Nanobody variants against a Nostoc peptidoglycan-binding domain

The target is a peptidoglycan-binding domain-containing protein from an unclassified Nostoc, possibly just one domain of it: MNRFNGLQLGDSGLRVKQLQQQLKDIGLYTDAIDGKLSESVKNAIVNFQTSKKMQADGIVGIKTWVALLWI

The starting nanobody, numbered sequentially along the chain, is: EVQLVESGGGLVQAGGSLRLSCAASGFPVSSGFMYWYRQAPGKEREWVAAILTLGITGYADSVKGRFTISRDNSKNTVYLQMNSLKPEDTAVYYCYVELIRSAGRIDSYWGQGTQVTVSS

Predicted complex (target, then binder):
Amino acid sequence: MNRFNGLQLGDSGLRVKQLQQQLKDIGLYTDAIDGKLSESVKNAIVNFQTSKKMQADGIVGIKTWVALLWI
Amino acid sequence: EVQLVESGGGLVQAGGSLRLSCAASGFPVSSGFMYWYRQAPGKEREWVAAILTLGITGYADSVKGRFTISRDNSKNTVYLQMNSLKPEDTAVYYCYVELIRSAGRIDSYWGQGTQVTVSS
């Protein structure tokens, strides 16, 4: 599966669960790890991207994955 | 050089169990998005299970509750424990990895596969 580019609002799946857990571990996401990219997940992504001085579009592409995985 | 080598396949009666191994080299398994796929004769390859970098696991509906994916970082190996096997589980099982490199490239690799045959 080649879905590391473009996770965004409305997406779901196992990679969203990993994203949610990573955002929860750093204190930016407080809701359930349900694998659904909701508004609260998008807001956490935007906050993370802003903190890393990235384009804060709420979309988890390769650069955002690298930033999350290589903390 | 990245390599994935599956083992543990064989012939087993329905209701039996097998444990498949995927020995990885060239990367730490904890850094990969690791998957099991399978391909039955005349069918397309289908996803079976995944274990992601944080240890989060997922399963296809057809195997949920019967199969368990795990990994042992010290042996650099991913496992698929298959219980309550059915003839429908007969397939070649493949290990697959997606690696997000720090430079932003996504690399992916397949193993050669291991045959699992479940007799009725």
């Amino acid at each position: 599966m080649n879905r590391f580019n473009g996770l965004q609002l409305g997406d779901s799946g196992l990679r969203v669960k990993q994203l949610q857990q990573q955002l929860k571990d750093i204190g930016l996401y407080t809701d359930a790890i349900d694998g659904k990219l909701s508004e609260s997940v998008k807001n956490a992504i935007v906050n993370f991207q802003t903190s890393k001085k990235m384009q804060a579009d709420g979309i988890v592409g390769i650069k955002t994955w690298v930033a999350l995985l290589w903390i | 050089e990245v390599q994935l080598v599956e083992s543990g396949g064989g012939l087993v009666q329905a209701g039996g169990s097998l444990r498949l191994s995927c020995a990885a080299s060239g990367f730490p398994v904890s850094s990969g998005f690791m998957y099991w796929y399978r391909q039955a004769p005349g069918k397309e390859r289908e996803w079976v299970a995944a274990i992601l970098t944080l240890g989060i696991t997922g399963y296809a509906d057809s195997v949920k509750g019967r199969f368990t994916i795990s990994r042992d970082n010290s042996k650099n190996t991913v496992y698929l424990q298959m219980n309550s096997l059915k003839p429908e589980d007969t397939a070649v099982y493949y290990c697959y990895v997606e690696l997000i490199r720090s430079a932003g490239r996504i690399d992916s690799y397949w193993g050669q596969g291991t045959q699992v045959t479940v007799s009725s």

All structures and binding outcomes here are computed, and none has been tested experimentally.

I100L/S102D is predicted to be harmful. In the starting parent's CDR3, I100 rests against target F4, W65 and L69, and S102 against target W70. The variant docks differently, with L100 on W70 and D102 making no lasting contact. Either the reshaped side chain or the new charge beside a hydrophobic surface could be responsible.

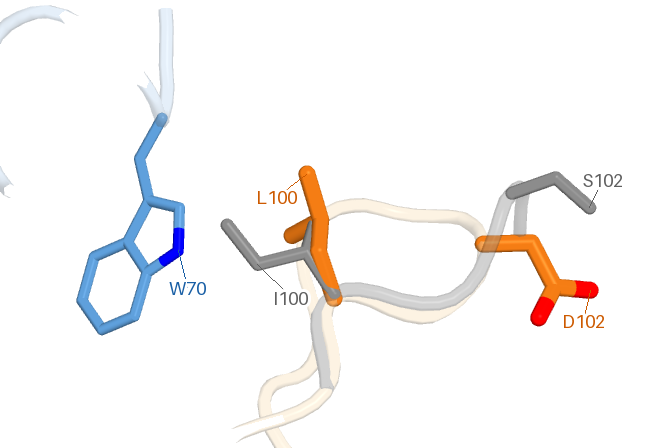
I100L/S102D near target W70, with the old binder overlaid on the new pose, old side chains in gray, new ones in orange and target residues in blue. Only one of the repeated predictions is pictured each time, with dashes for its possible hydrogen bonds; a bond that most other predictions lack is treated as absent in the text.

T53L/L54F, in CDR2, is also inferior by the score. Binder T53 hydrogen bonds to target Q18, and L53 still does so through its backbone. F54 covers target Q18, Q21 and Q22 as L54 did, but loses that residue's backbone hydrogen bond to Q18. Extra hydrophobic bulk seems to offer little on this polar stretch of helix.

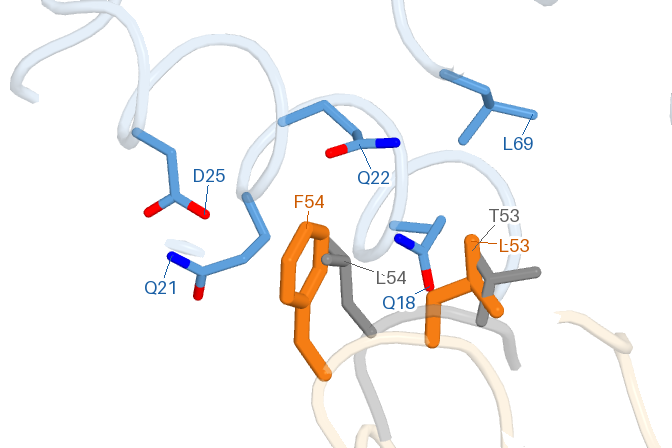
T53L/L54F beside target Q18, Q21, Q22, D25 and L69.

With L52Y/Y96L, predicted binding is stronger, and this becomes the parent. In CDR2, Y52 keeps the leucine's contacts with target L14, R15 and Q18 and extends to F4. Binder position 96, at the base of CDR3, has no stable target contact either way, so the larger ring at 52 is the likelier cause. The gain comes even though binder Y35 loses its hydrogen bond to target R15, E98 its salt bridge to R15, and L54 its backbone bond to Q18.

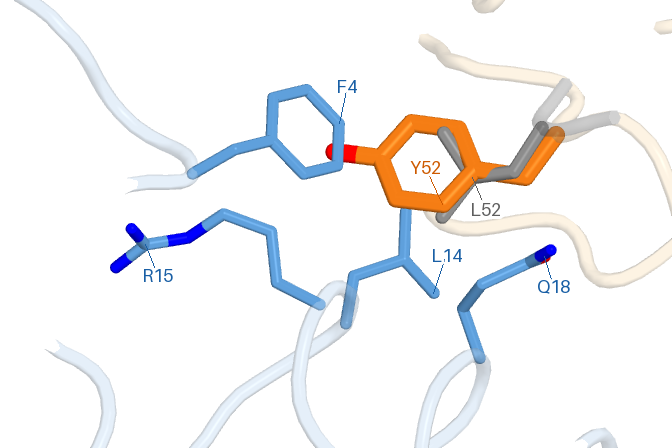
L52Y among target F4, L14, R15 and Q18.

Y52L/G104R is much less likely to bind, by the model. Restoring leucine gives up target F4, while R104 in CDR3 only grazes target I62, which the glycine already brushed. The hydrogen bonds from binder Y35 and L54 return and F33 picks up target R15, but F33 leaves target L69 and S102 leaves W70. This suggests that hydrophobic coverage outweighs those bonds, though the arginine may share the blame.

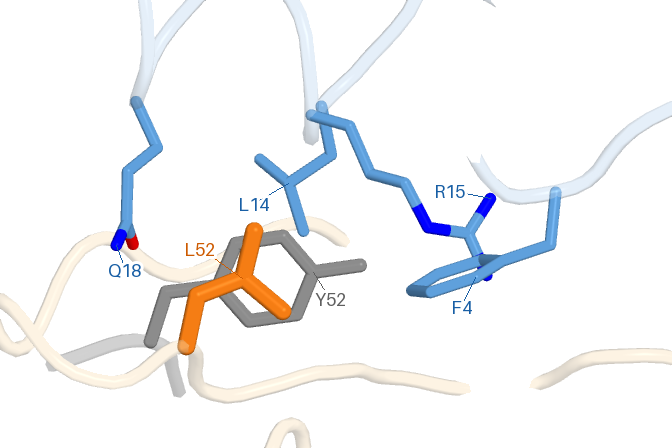
Y52L with target F4, L14, R15 and Q18.

F33M/Y52N is computed to be very unfavorable. In the parent, F33 in CDR1 lies against target F4, Q18 and L69, and Y52 shares F4 and Q18 with it. The variant has no reliable docking, so its contacts are unknown. A flexible methionine and a short amide are probably poor substitutes for broad, flat rings.

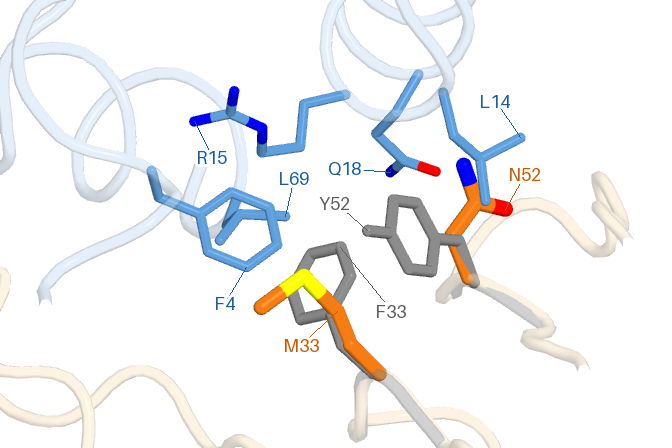
F33M/Y52N overlaid on the parent's pose, near target F4, L14, R15, Q18 and L69.

For Y35L/Y52N, predicted binding is far weaker, and the model cannot settle on a placement. Binder Y35 only skims target F4 in the parent, whereas Y52 is central. That points toward the asparagine, although Y35 could also be supporting neighboring binder side chains.

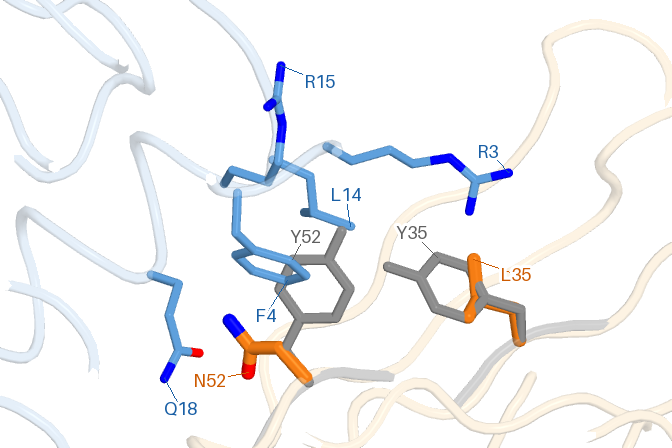
Y35L/Y52N on the parent's pose, with target R3, F4, L14, R15 and Q18.

L54K/G104N is far inferior by the score and yields no dependable complex. Binder L54 lies across the glutamines of the target helix, while G104 sits at the edge of target I62 and V66. Lysine brings charge and flexibility where leucine offered a compact surface, and replacing glycine may restrict how CDR3 bends.

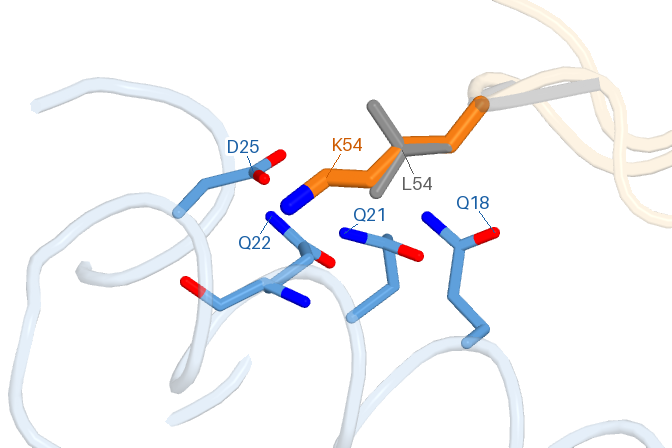
L54K placed on the parent's pose, beside target Q18, Q21, Q22 and D25.

T57R/L96V is predicted to be very harmful, with the binding mode left uncertain. Binder T57 in CDR2 has only a glancing contact with target L14, and L96 has no persistent one. The contacts do not explain a loss this large.

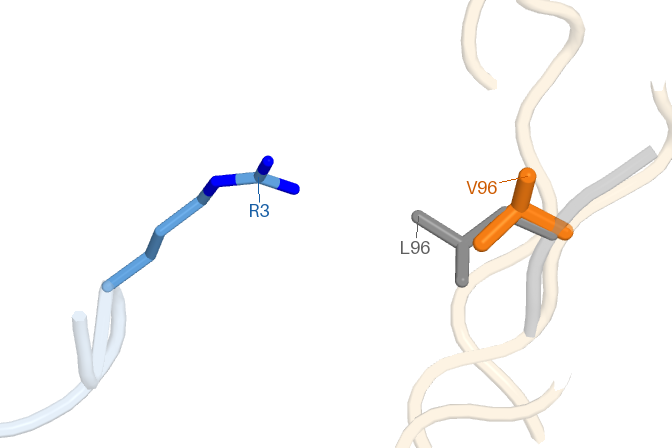
L96V superimposed on the parent's pose, near target R3.

The model finds L54M/E98I much less likely to bind and cannot place it with confidence. Methionine replaces the branched leucine over target Q18, Q21 and Q22. Binder E98 in CDR3 only brushes target R3 and F4 in this parent, but it paired with target R15 in the starting design, so removing an acid from this basic neighborhood may be costly.

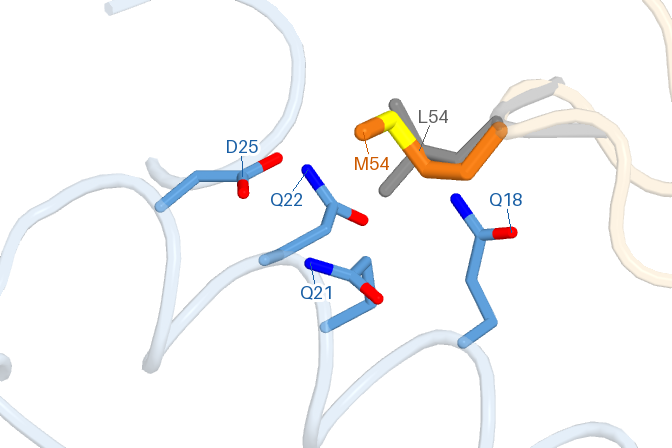
L54M on the parent's pose, facing target Q18, Q21, Q22 and D25.

Predicted binding is much weaker for I100W/R101V, which has no trustworthy pose. The parent's I100 sits against target F4, W65 and L69, and its R101 lies at the margin of V66 and W70. Tryptophan suits that hydrophobic chemistry in principle, but its fused rings may fit badly, or the β-branched valine may distort the loop.

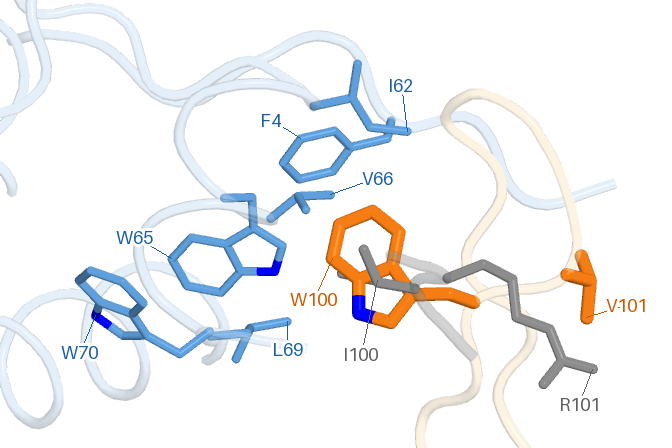
I100W/R101V with target F4, I62, W65, V66, L69 and W70.

G58Q/R101G is computed to be strongly unfavorable, and its docking is unresolved. Both binder positions are peripheral in the parent, G58 by target L14 and R101 by V66 and W70. Direct contacts say little here, but removing a glycine from CDR2 and adding one to CDR3 could alter either loop's shape.

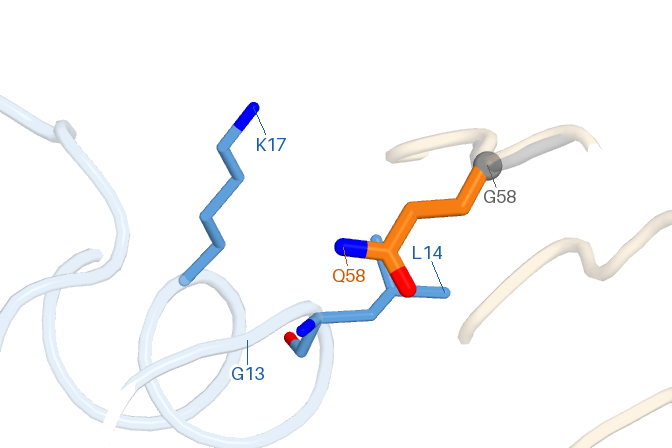
G58Q laid onto the parent's pose, near target G13, L14 and K17.

By the score, Y52W/S102W is far inferior, with no convincing placement. Binder Y52 already spans target F4, L14, R15 and Q18, and the small S102 tucks against target W70. Tryptophan may crowd either site, so more aromatic surface is no guarantee of a better fit.

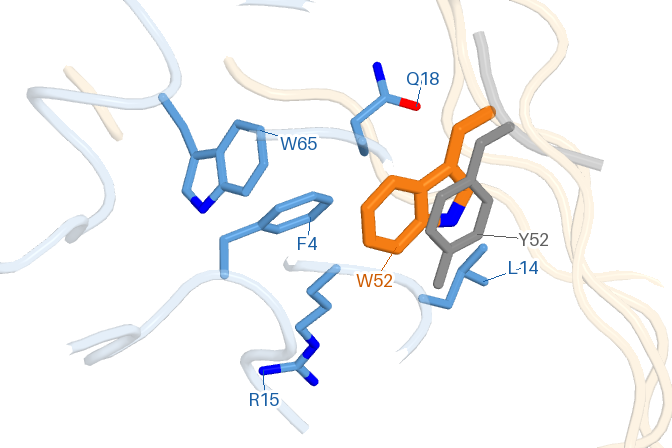
Y52W among target F4, L14, R15, Q18 and W65.

F33V/S102N is predicted to be very harmful and leaves the orientation in doubt. Valine is probably too short to bridge target F4, Q18 and L69 as binder F33 does. Asparagine also puts a larger polar group where the serine meets target W70, and the two effects cannot be separated.

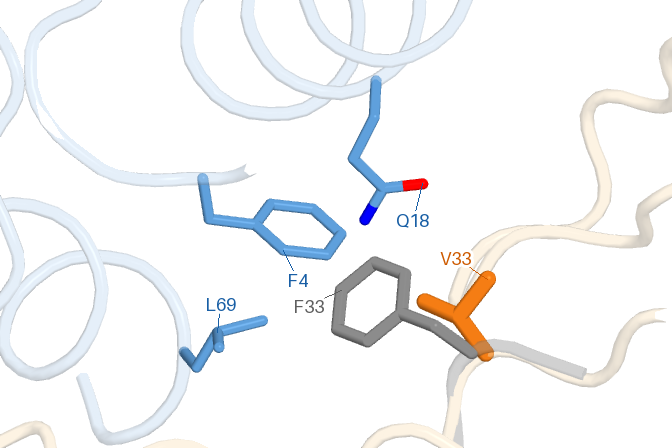
F33V overlaid on the parent's pose, with target F4, Q18 and L69.

L54F/I106K is far less likely to bind, by the model, and no reliable complex emerges. Binder I106 in CDR3 makes a hydrophobic contact with target I62, which a charged lysine would suit poorly. Phenylalanine at binder position 54 was also in an earlier losing variant, so it remains a suspect too.

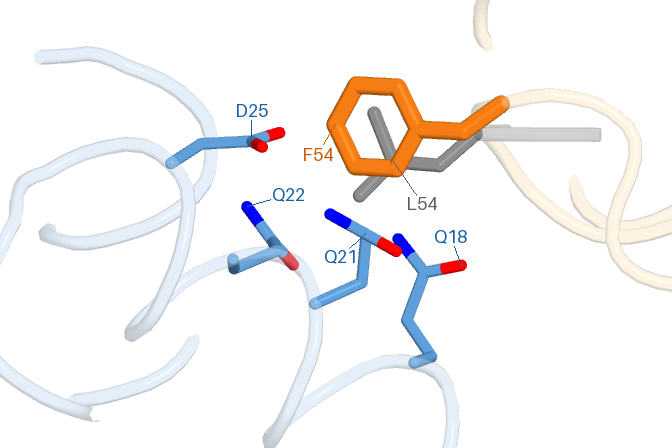
L54F on the parent's pose, beside target Q18, Q21, Q22 and D25.

Y52T/G58K is computed to be highly unfavorable, with no well-defined pose. Threonine likely cannot cover the surface from target F4 to Q18 that binder Y52 occupies. The lysine replaces a glycine beside target L14 and may also be repelled by the nearby target K17.

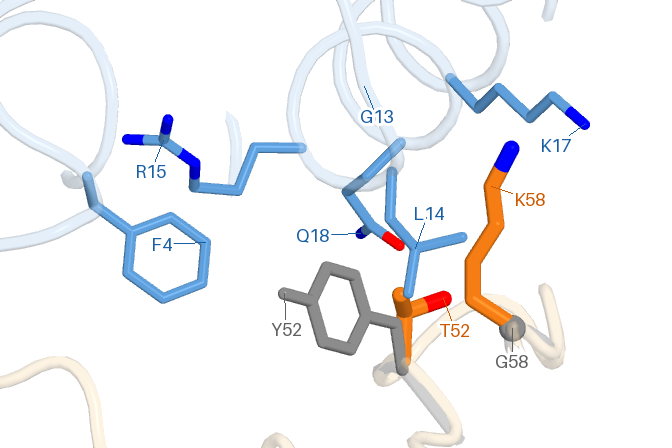
Y52T/G58K superimposed on the parent's pose, with target F4, G13, L14, R15, K17 and Q18.

L96Y/I100Y is predicted to be helpful and becomes the parent. Binder Y100 keeps the isoleucine's contacts with target F4, W65 and L69, adds I62, and hydrogen bonds to R15 and, through the backbone, to W70. Tyrosine seems well matched here, offering a ring for the hydrophobic patch and a hydroxyl for the arginine beside it. The restored Y96 only grazes target N2, so Y100 probably contributes more, though neither change is tested alone.

Elsewhere, binder E98 regains its salt bridge with target R15, and F33 gains target W65. Binder F33 and Y52 both release target F4, and I56 releases Q18, so reaching F4 cannot be the whole value of Y52.

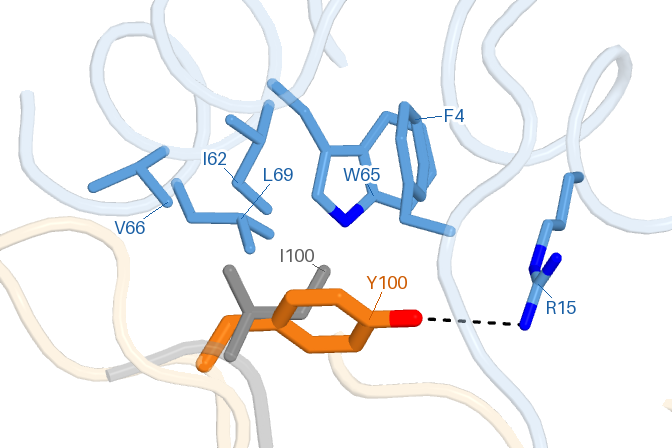
I100Y among target F4, R15, I62, W65, V66 and L69.

This variant is the best overall, far superior to the start by the score and with a confidently modelled interface. Since position 96 is back to tyrosine, it carries only L52Y/I100Y: EVQLVESGGGLVQAGGSLRLSCAASGFPVSSGFMYWYRQAPGKEREWVAAIYTLGITGYADSVKGRFTISRDNSKNTVYLQMNSLKPEDTAVYYCYVELYRSAGRIDSYWGQGTQVTVSS

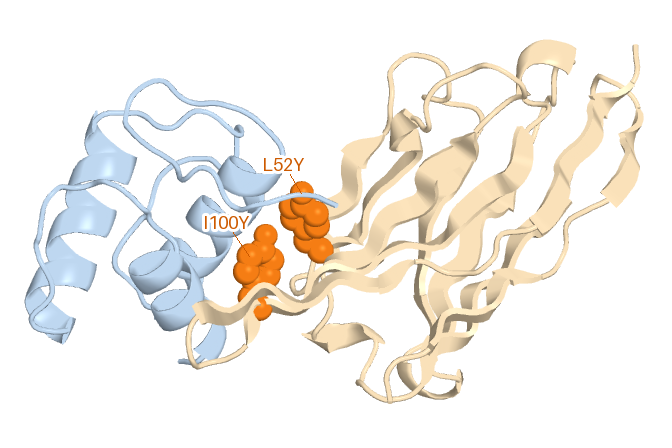
The whole final complex, with the target in pale blue, the binder in pale orange and the side chains that differ from the start as orange spheres.

For this target, the predictions favor a binder that covers two adjoining surfaces. On the hydrophobic patch, they favor tyrosine at binder position 100 against target F4, I62, W65 and L69, phenylalanine at 33 against W65 and L69, isoleucine at 106 against F4 and I62, and a small serine at 102 beside W70. Along the more polar helix, they favor tyrosine at binder position 52 over target L14, R15 and Q18, threonine at 53 bonding to Q18, leucine at 54 across Q18, Q21 and Q22, and isoleucine at 56 on L14 and K17. Target R15 is best served by a glutamate at binder position 98 together with the hydrogen bond from Y100.

The predictions disfavor shrinking the binder's rings at 33 and 52, putting tryptophan at 52, 100 or 102, adding charge at 54, 102 or 106, and replacing the glycines at 58 and 104. Every variant pairs two changes, so these warnings are inferences about combinations, and any single change among them might be tolerated alone.